Interviewer: A phenylalanine sits in a hydrophobic patch on our target, 5'-deoxynucleotidase, facing a 76-residue minibinder.

The target sequence is: MKAGDLIEFVEEIGKLKLIPRTGWRFHGIEAPESVADHSYRVALLAMVLGDMLLRRGVKLDMERLLRMAILHEIPEAKIGDVPFPAFRYLAEEIKEKAEREAVKSMTSKLEDLGEKYLELWTEFEERGSLEAKVIRAADKLELMIQVYEYEKIGYRNLDRFWVNPWNRRDFDVHPIVNELMKALEEKRKEIFKLERERGER

The starting binder is: SKEEGEQAIALFRAIPGAVYEAYDLGRLDVDPARRRRIIERYAERILSEPELQVYSEDLLKRLLSFALYGVDFDDQ

How do they meet?

Designer: That residue is the target's Phe87, and the binder's first and third helices both lean against it. The structures and effects on binding we discuss are a prediction model's presumably reasonable guesses, not measurements. Each mutant changes the reference, meaning the best binder so far.

Interviewer: Which direction does binding move with phenylalanine 12 to tryptophan?

Designer: Downward, in the prediction. On the first helix, Phe12 touches the target's Val82, Phe87, Ile94 and Lys95. Tryptophan gains Ile79 but gives up Ile94, so the larger ring may sit less comfortably in this greasy patch.

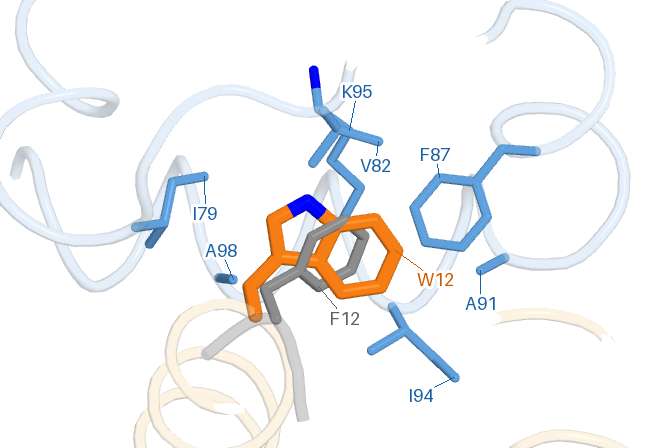
Phenylalanine 12 to tryptophan, with the old side chain gray, the new one orange, and target residues including Ile79, Phe87 and Ile94 blue. Only one of the repeated predictions is pictured each time, with dashes for its possible hydrogen bonds; the text counts only contacts that most of the models share.

Interviewer: Suppose the reference acquires phenylalanine 12 to leucine and tyrosine 20 to asparagine. Where would binding go?

Designer: Upward, the model predicts, and both mutations carry forward. Leu12 stays hydrophobic, exchanging the target's Phe87 for Ile79. Farther along the helix, Tyr20 rests on the target's Thr22, whereas Asn20 hydrogen-bonds to Arg25, a natural partner for an amide oxygen. Either mutation could account for the gain.

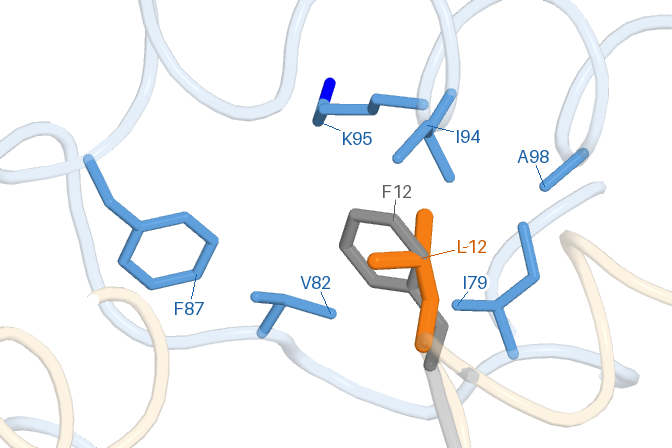
Phenylalanine 12 to leucine, beside target Ile79, Val82, Phe87 and Ile94.

Interviewer: With lysine 2 to histidine and glycine 5 to threonine, would the binder hold on more firmly?

Designer: No, far less firmly by prediction, and it cannot be placed reliably. In the reference, Lys2 lies against the target's Glu101, while Gly5 grazes Lys97, Ala98 and Glu101. Losing a positive charge or crowding the helix could each hurt.

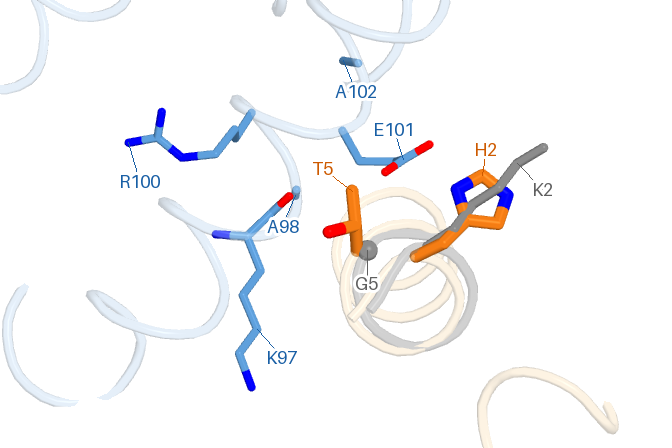
Lysine 2 to histidine and glycine 5 to threonine, overlaid on the earlier pose near target Lys97, Ala98 and Glu101.

Interviewer: Are leucine 12 to tryptophan and asparagine 20 to leucine tolerated without loss of affinity?

Designer: No, predicted affinity falls sharply. Trp12 adds contacts with the target's Phe87, Ala91 and Ala98, but Leu20 can only lean on Arg25, without the hydrogen bond. Touching more residues need not mean fitting better.

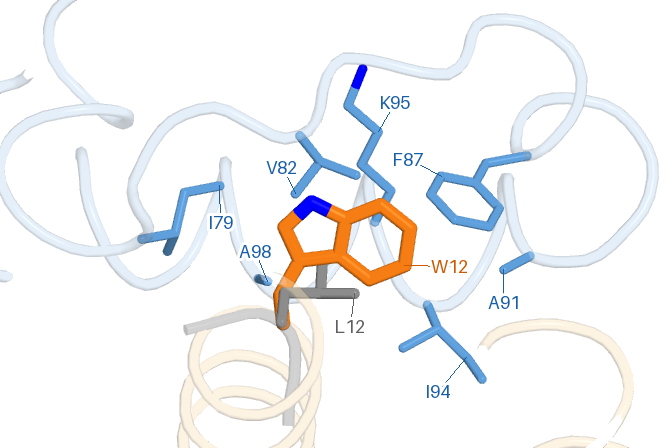
Leucine 12 to tryptophan, among target Phe87, Ala91, Ile94 and Ala98.

Interviewer: Is tyrosine 23 to phenylalanine, with phenylalanine 66 to leucine, an improvement or a regression?

Designer: A large predicted improvement, making this the reference. On the first helix, Phe23 gives up tyrosine's hydrogen bond to the target's Glu30, keeps Arg25 and gains Phe26. On the third, Leu66 keeps the target's Ala86 and trades Leu90 for Pro85 and Tyr89. The binder's Asn20 also gains a hydrogen bond to the target's Thr22. Ring-against-ring packing may help, but the mutations' effects cannot be separated.

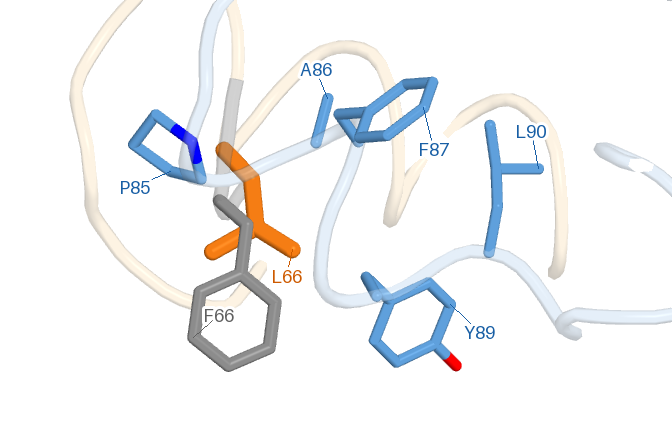
Phenylalanine 66 to leucine, beside target Pro85, Ala86, Tyr89 and Leu90.

Interviewer: Were the binder to carry proline 16 to asparagine and phenylalanine 23 to histidine, how would it fare?

Designer: Likely on par with the reference, which stays. Pro16, in the first helix, meets the target's loop at Gly80, Asp81 and Val82; asparagine keeps only Gly80. His23 retains the target's Arg25 but loses Phe26. A flat ring may suffice there, or the mutations may offset each other.

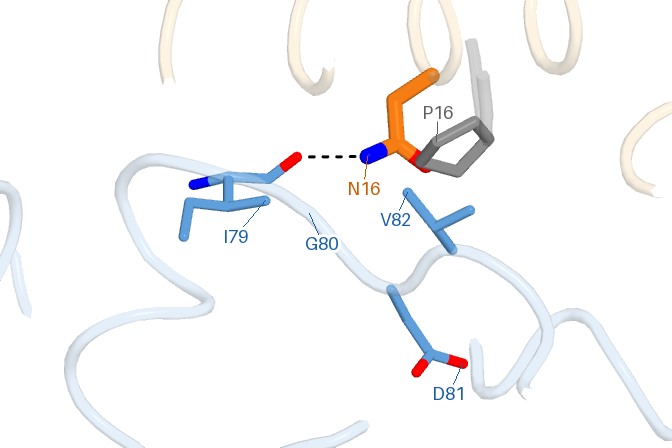
Proline 16 to asparagine, beside target Gly80, Asp81 and Val82.

Interviewer: Which way does binding move with asparagine 20 to leucine and phenylalanine 23 to leucine?

Designer: Steeply downward in the model, with no trustworthy pose. The binder loses both the amide that bonds to the target's Thr22 and Arg25 and the ring that covers Arg25 and Phe26. Hydrophobicity alone seems insufficient here.

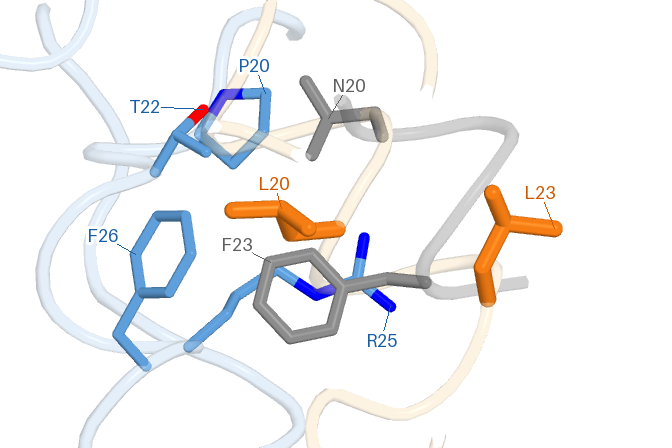
Asparagine 20 and phenylalanine 23 each to leucine, overlaid on the earlier pose near target Thr22, Arg25 and Phe26.

Interviewer: If the reference acquires glycine 5 to leucine, where would binding go?

Designer: Far downward, the model predicts, leaving the placement uncertain. Gly5 only brushes the target's helix around Ala98, but that need not mean spare room. I infer that having no side chain lets the helices approach closely, which also fits the threonine mutant.

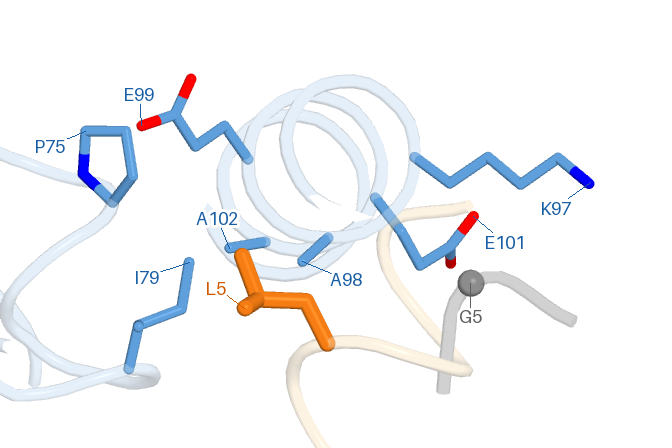
Glycine 5 to leucine, overlaid on the earlier pose near target Lys97, Ala98 and Glu101.

Interviewer: Would asparagine 20 to methionine and phenylalanine 23 to alanine give a firmer hold?

Designer: No, a much weaker predicted hold, without a dependable pose. Methionine cannot reproduce asparagine's hydrogen bonds, and alanine is probably too short to cover the target's Arg25 and Phe26.

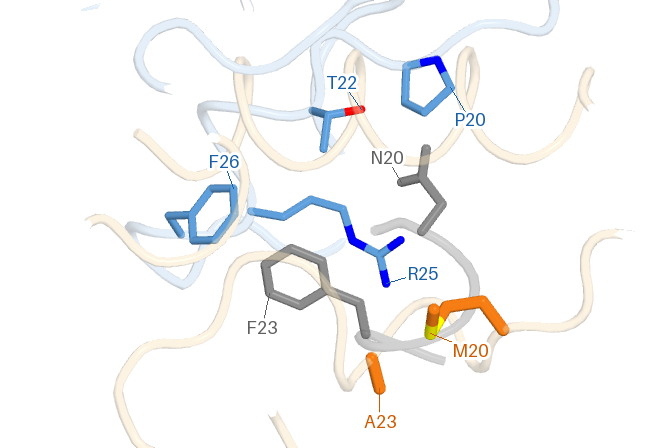
Asparagine 20 to methionine and phenylalanine 23 to alanine, overlaid on the earlier pose near target Thr22, Arg25 and Phe26.

Interviewer: Does affinity survive asparagine 20 to leucine with leucine 66 to arginine?

Designer: No, computed affinity drops heavily, and the binder shifts. Leu20 touches the target's Thr22 and Phe26 without asparagine's hydrogen bonds. Arg66 keeps the target's Tyr89 but loses Pro85 and Ala86. Both mutations plausibly mismatch their surroundings, one removing a polar group and the other bringing charge to a nonpolar surface.

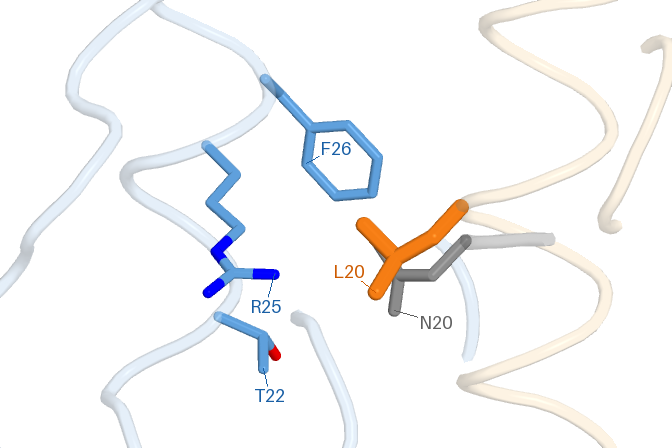
Asparagine 20 to leucine near target Thr22, Arg25 and Phe26, with the old binder overlaid on the new pose.

Interviewer: Is alanine 8 to tyrosine, with isoleucine 9 to tryptophan, a step forward or back?

Designer: A long step back in predicted binding, and the pose is unreliable. In the reference, both first-helix residues press on the target's Ala98, with Ile9 also reaching Lys78, Glu101 and Ala102. Large aromatics probably overfill that space.

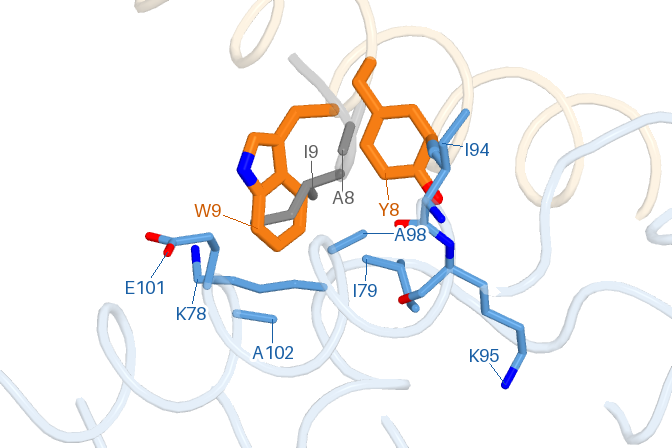
Alanine 8 to tyrosine and isoleucine 9 to tryptophan, near target Lys78, Ala98 and Ala102.

Interviewer: How would a binder carrying leucine 11 to methionine and phenylalanine 23 to asparagine fare?

Designer: Likely far worse; the model finds no convincing placement. Leu11 only skims the target's Leu90 and Ile94, so I suspect the loss of the ring against Arg25 and Phe26, though neither mutation is isolated.

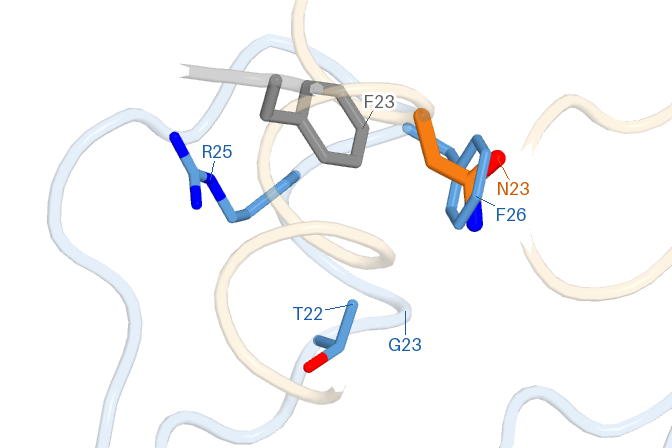
Phenylalanine 23 to asparagine, overlaid on the earlier pose near target Thr22, Arg25 and Phe26.

Interviewer: Which direction does binding take with isoleucine 9 to alanine?

Designer: Sharply downward, as computed. Alanine keeps the target's Ala98 but no longer reaches Lys78, Glu101 or Ala102. As a lone mutation, it suggests that isoleucine's branched side chain fills an important space.

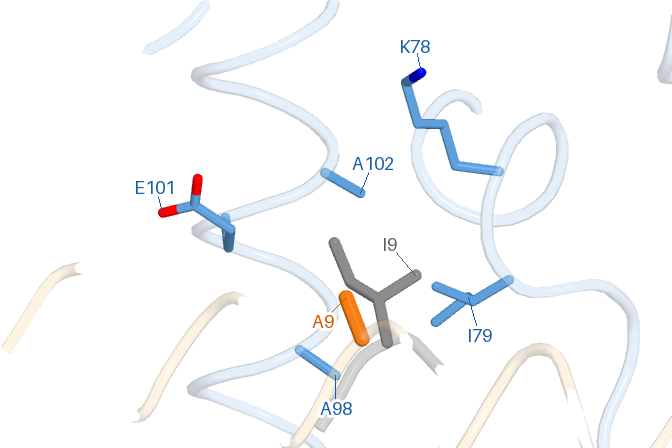
Isoleucine 9 to alanine, beside target Lys78, Ala98, Glu101 and Ala102.

Interviewer: Imagine lysine 2 to tyrosine with leucine 12 to tyrosine. Where would binding move?

Designer: Far downward, by prediction, with no pose to rely on. The binder loses its positive charge near the target's Glu101, and puts a bulky ring with a hydroxyl where leucine meets Ile79, Val82, Leu90 and Lys95. Either could be costly.

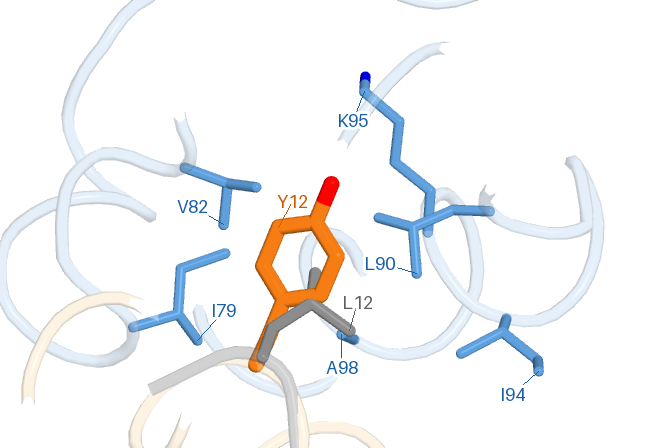
Leucine 12 to tyrosine, among target Ile79, Val82, Leu90 and Lys95.

Interviewer: Would leucine 12 to tryptophan and phenylalanine 23 to tyrosine tighten the grip?

Designer: No, the modelled grip is much looser. Trp12 again spreads onto the target's Phe87 and Ala91, while Tyr23 keeps Arg25 but loses Phe26. The binder's Asn20 also loses its bond to Thr22. Extra bulk may disturb how the helix sits.

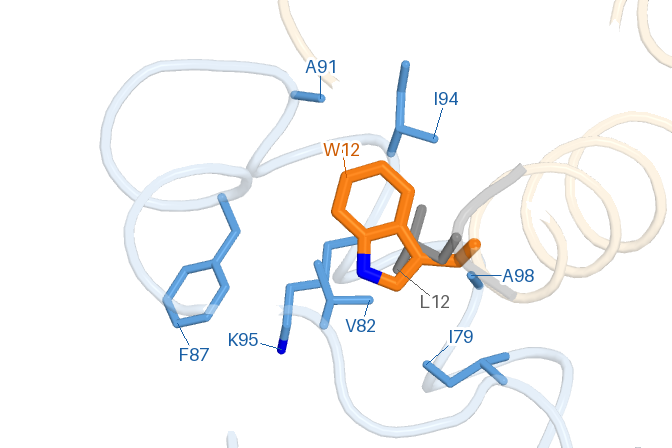
Leucine 12 to tryptophan, among target Ile79, Phe87, Ala91 and Lys95.

Interviewer: Are phenylalanine 23 to tyrosine and leucine 66 to arginine tolerated?

Designer: No, expected affinity is greatly reduced. Arg66 touches the target's Ala86 and Leu90, leaving Pro85 and Tyr89, and Tyr23 again misses Phe26. The binder also loses Asn20's bond to Thr22 and Asp24's salt bridge to Arg25, so the damage may extend to neighbouring residues.

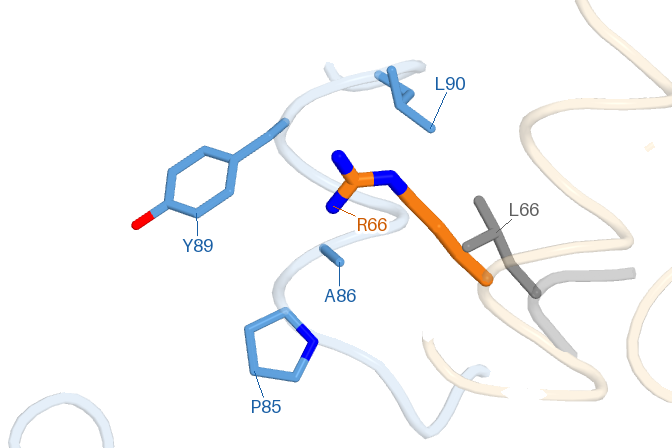
Leucine 66 to arginine, beside target Pro85, Ala86, Tyr89 and Leu90.

Interviewer: Is proline 16 to serine an improvement or a regression?

Designer: A predicted improvement, and it becomes the reference. Serine only grazes the target's Ile79 through Val82, where proline packs against the loop, so the contacts do not explain the gain. Proline strains helices, and replacing it may relax the backbone; the earlier asparagine cannot test this, since it comes paired with His23.

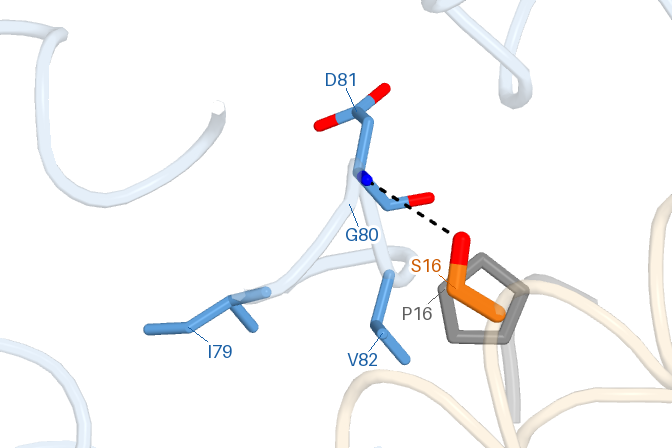
Proline 16 to serine, beside target Ile79, Gly80, Asp81 and Val82.

Interviewer: Were the binder to carry leucine 66 to valine, how would it compare?

Designer: Likely on par, so leucine stays. In this reference Leu66 touches the target's Ala86 and Leu90. Valine keeps both and adds Phe87, while the binder's Leu59 and Arg62 lose Leu90. Either aliphatic side chain seems adequate.

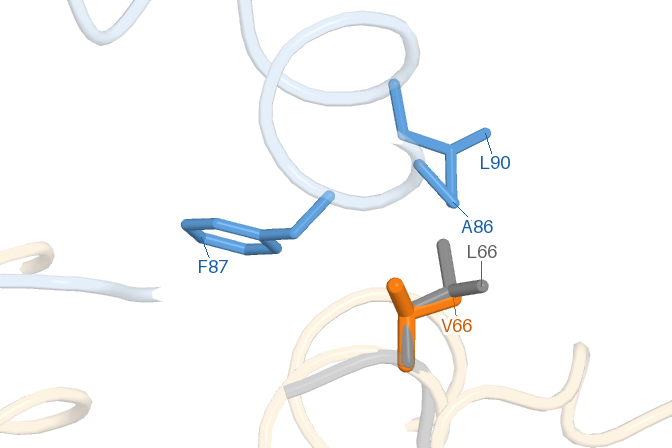
Leucine 66 to valine, beside target Ala86, Phe87 and Leu90.

Interviewer: Which design comes out best overall?

Designer: The one carrying Leu12, Ser16, Asn20, Phe23 and Leu66. It is predicted to bind far better than the start, with a confidently modelled interface.

Its sequence is: SKEEGEQAIALLRAISGAVNEAFDLGRLDVDPARRRRIIERYAERILSEPELQVYSEDLLKRLLSLALYGVDFDDQ

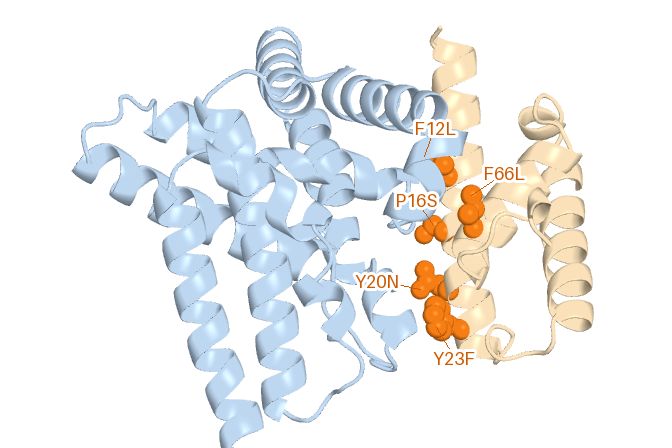
The whole final complex, with the target pale blue, the binder pale orange, and side chains that differ from the start as orange spheres.

Interviewer: What does this target want from a binder?

Designer: The predictions favor a closely fitting first helix, with glycine at 5 and probably a small residue at 8 facing the target's Ala98, isoleucine at 9 reaching Lys78 and Ala102, and leucine at 12 against Ile79 and Ile94. At 16 they prefer serine to proline.

Around the target's Arg25 they favor mixed chemistry: asparagine at 20 to hydrogen-bond with it and Thr22, phenylalanine at 23 to cover it and Phe26, and aspartate at 24 for a salt bridge. On the third helix, Leu63 and either leucine or valine at 66 cover the target's Ala86, Phe87 and Leu90.

They most directly disfavor bulk at 5, alanine at 9 and tryptophan at 12. Paired mutations also argue, less cleanly, against large aromatics at 8 and 9, hydrophobic replacements at 20, tyrosine or loss of the ring at 23, and arginine at 66.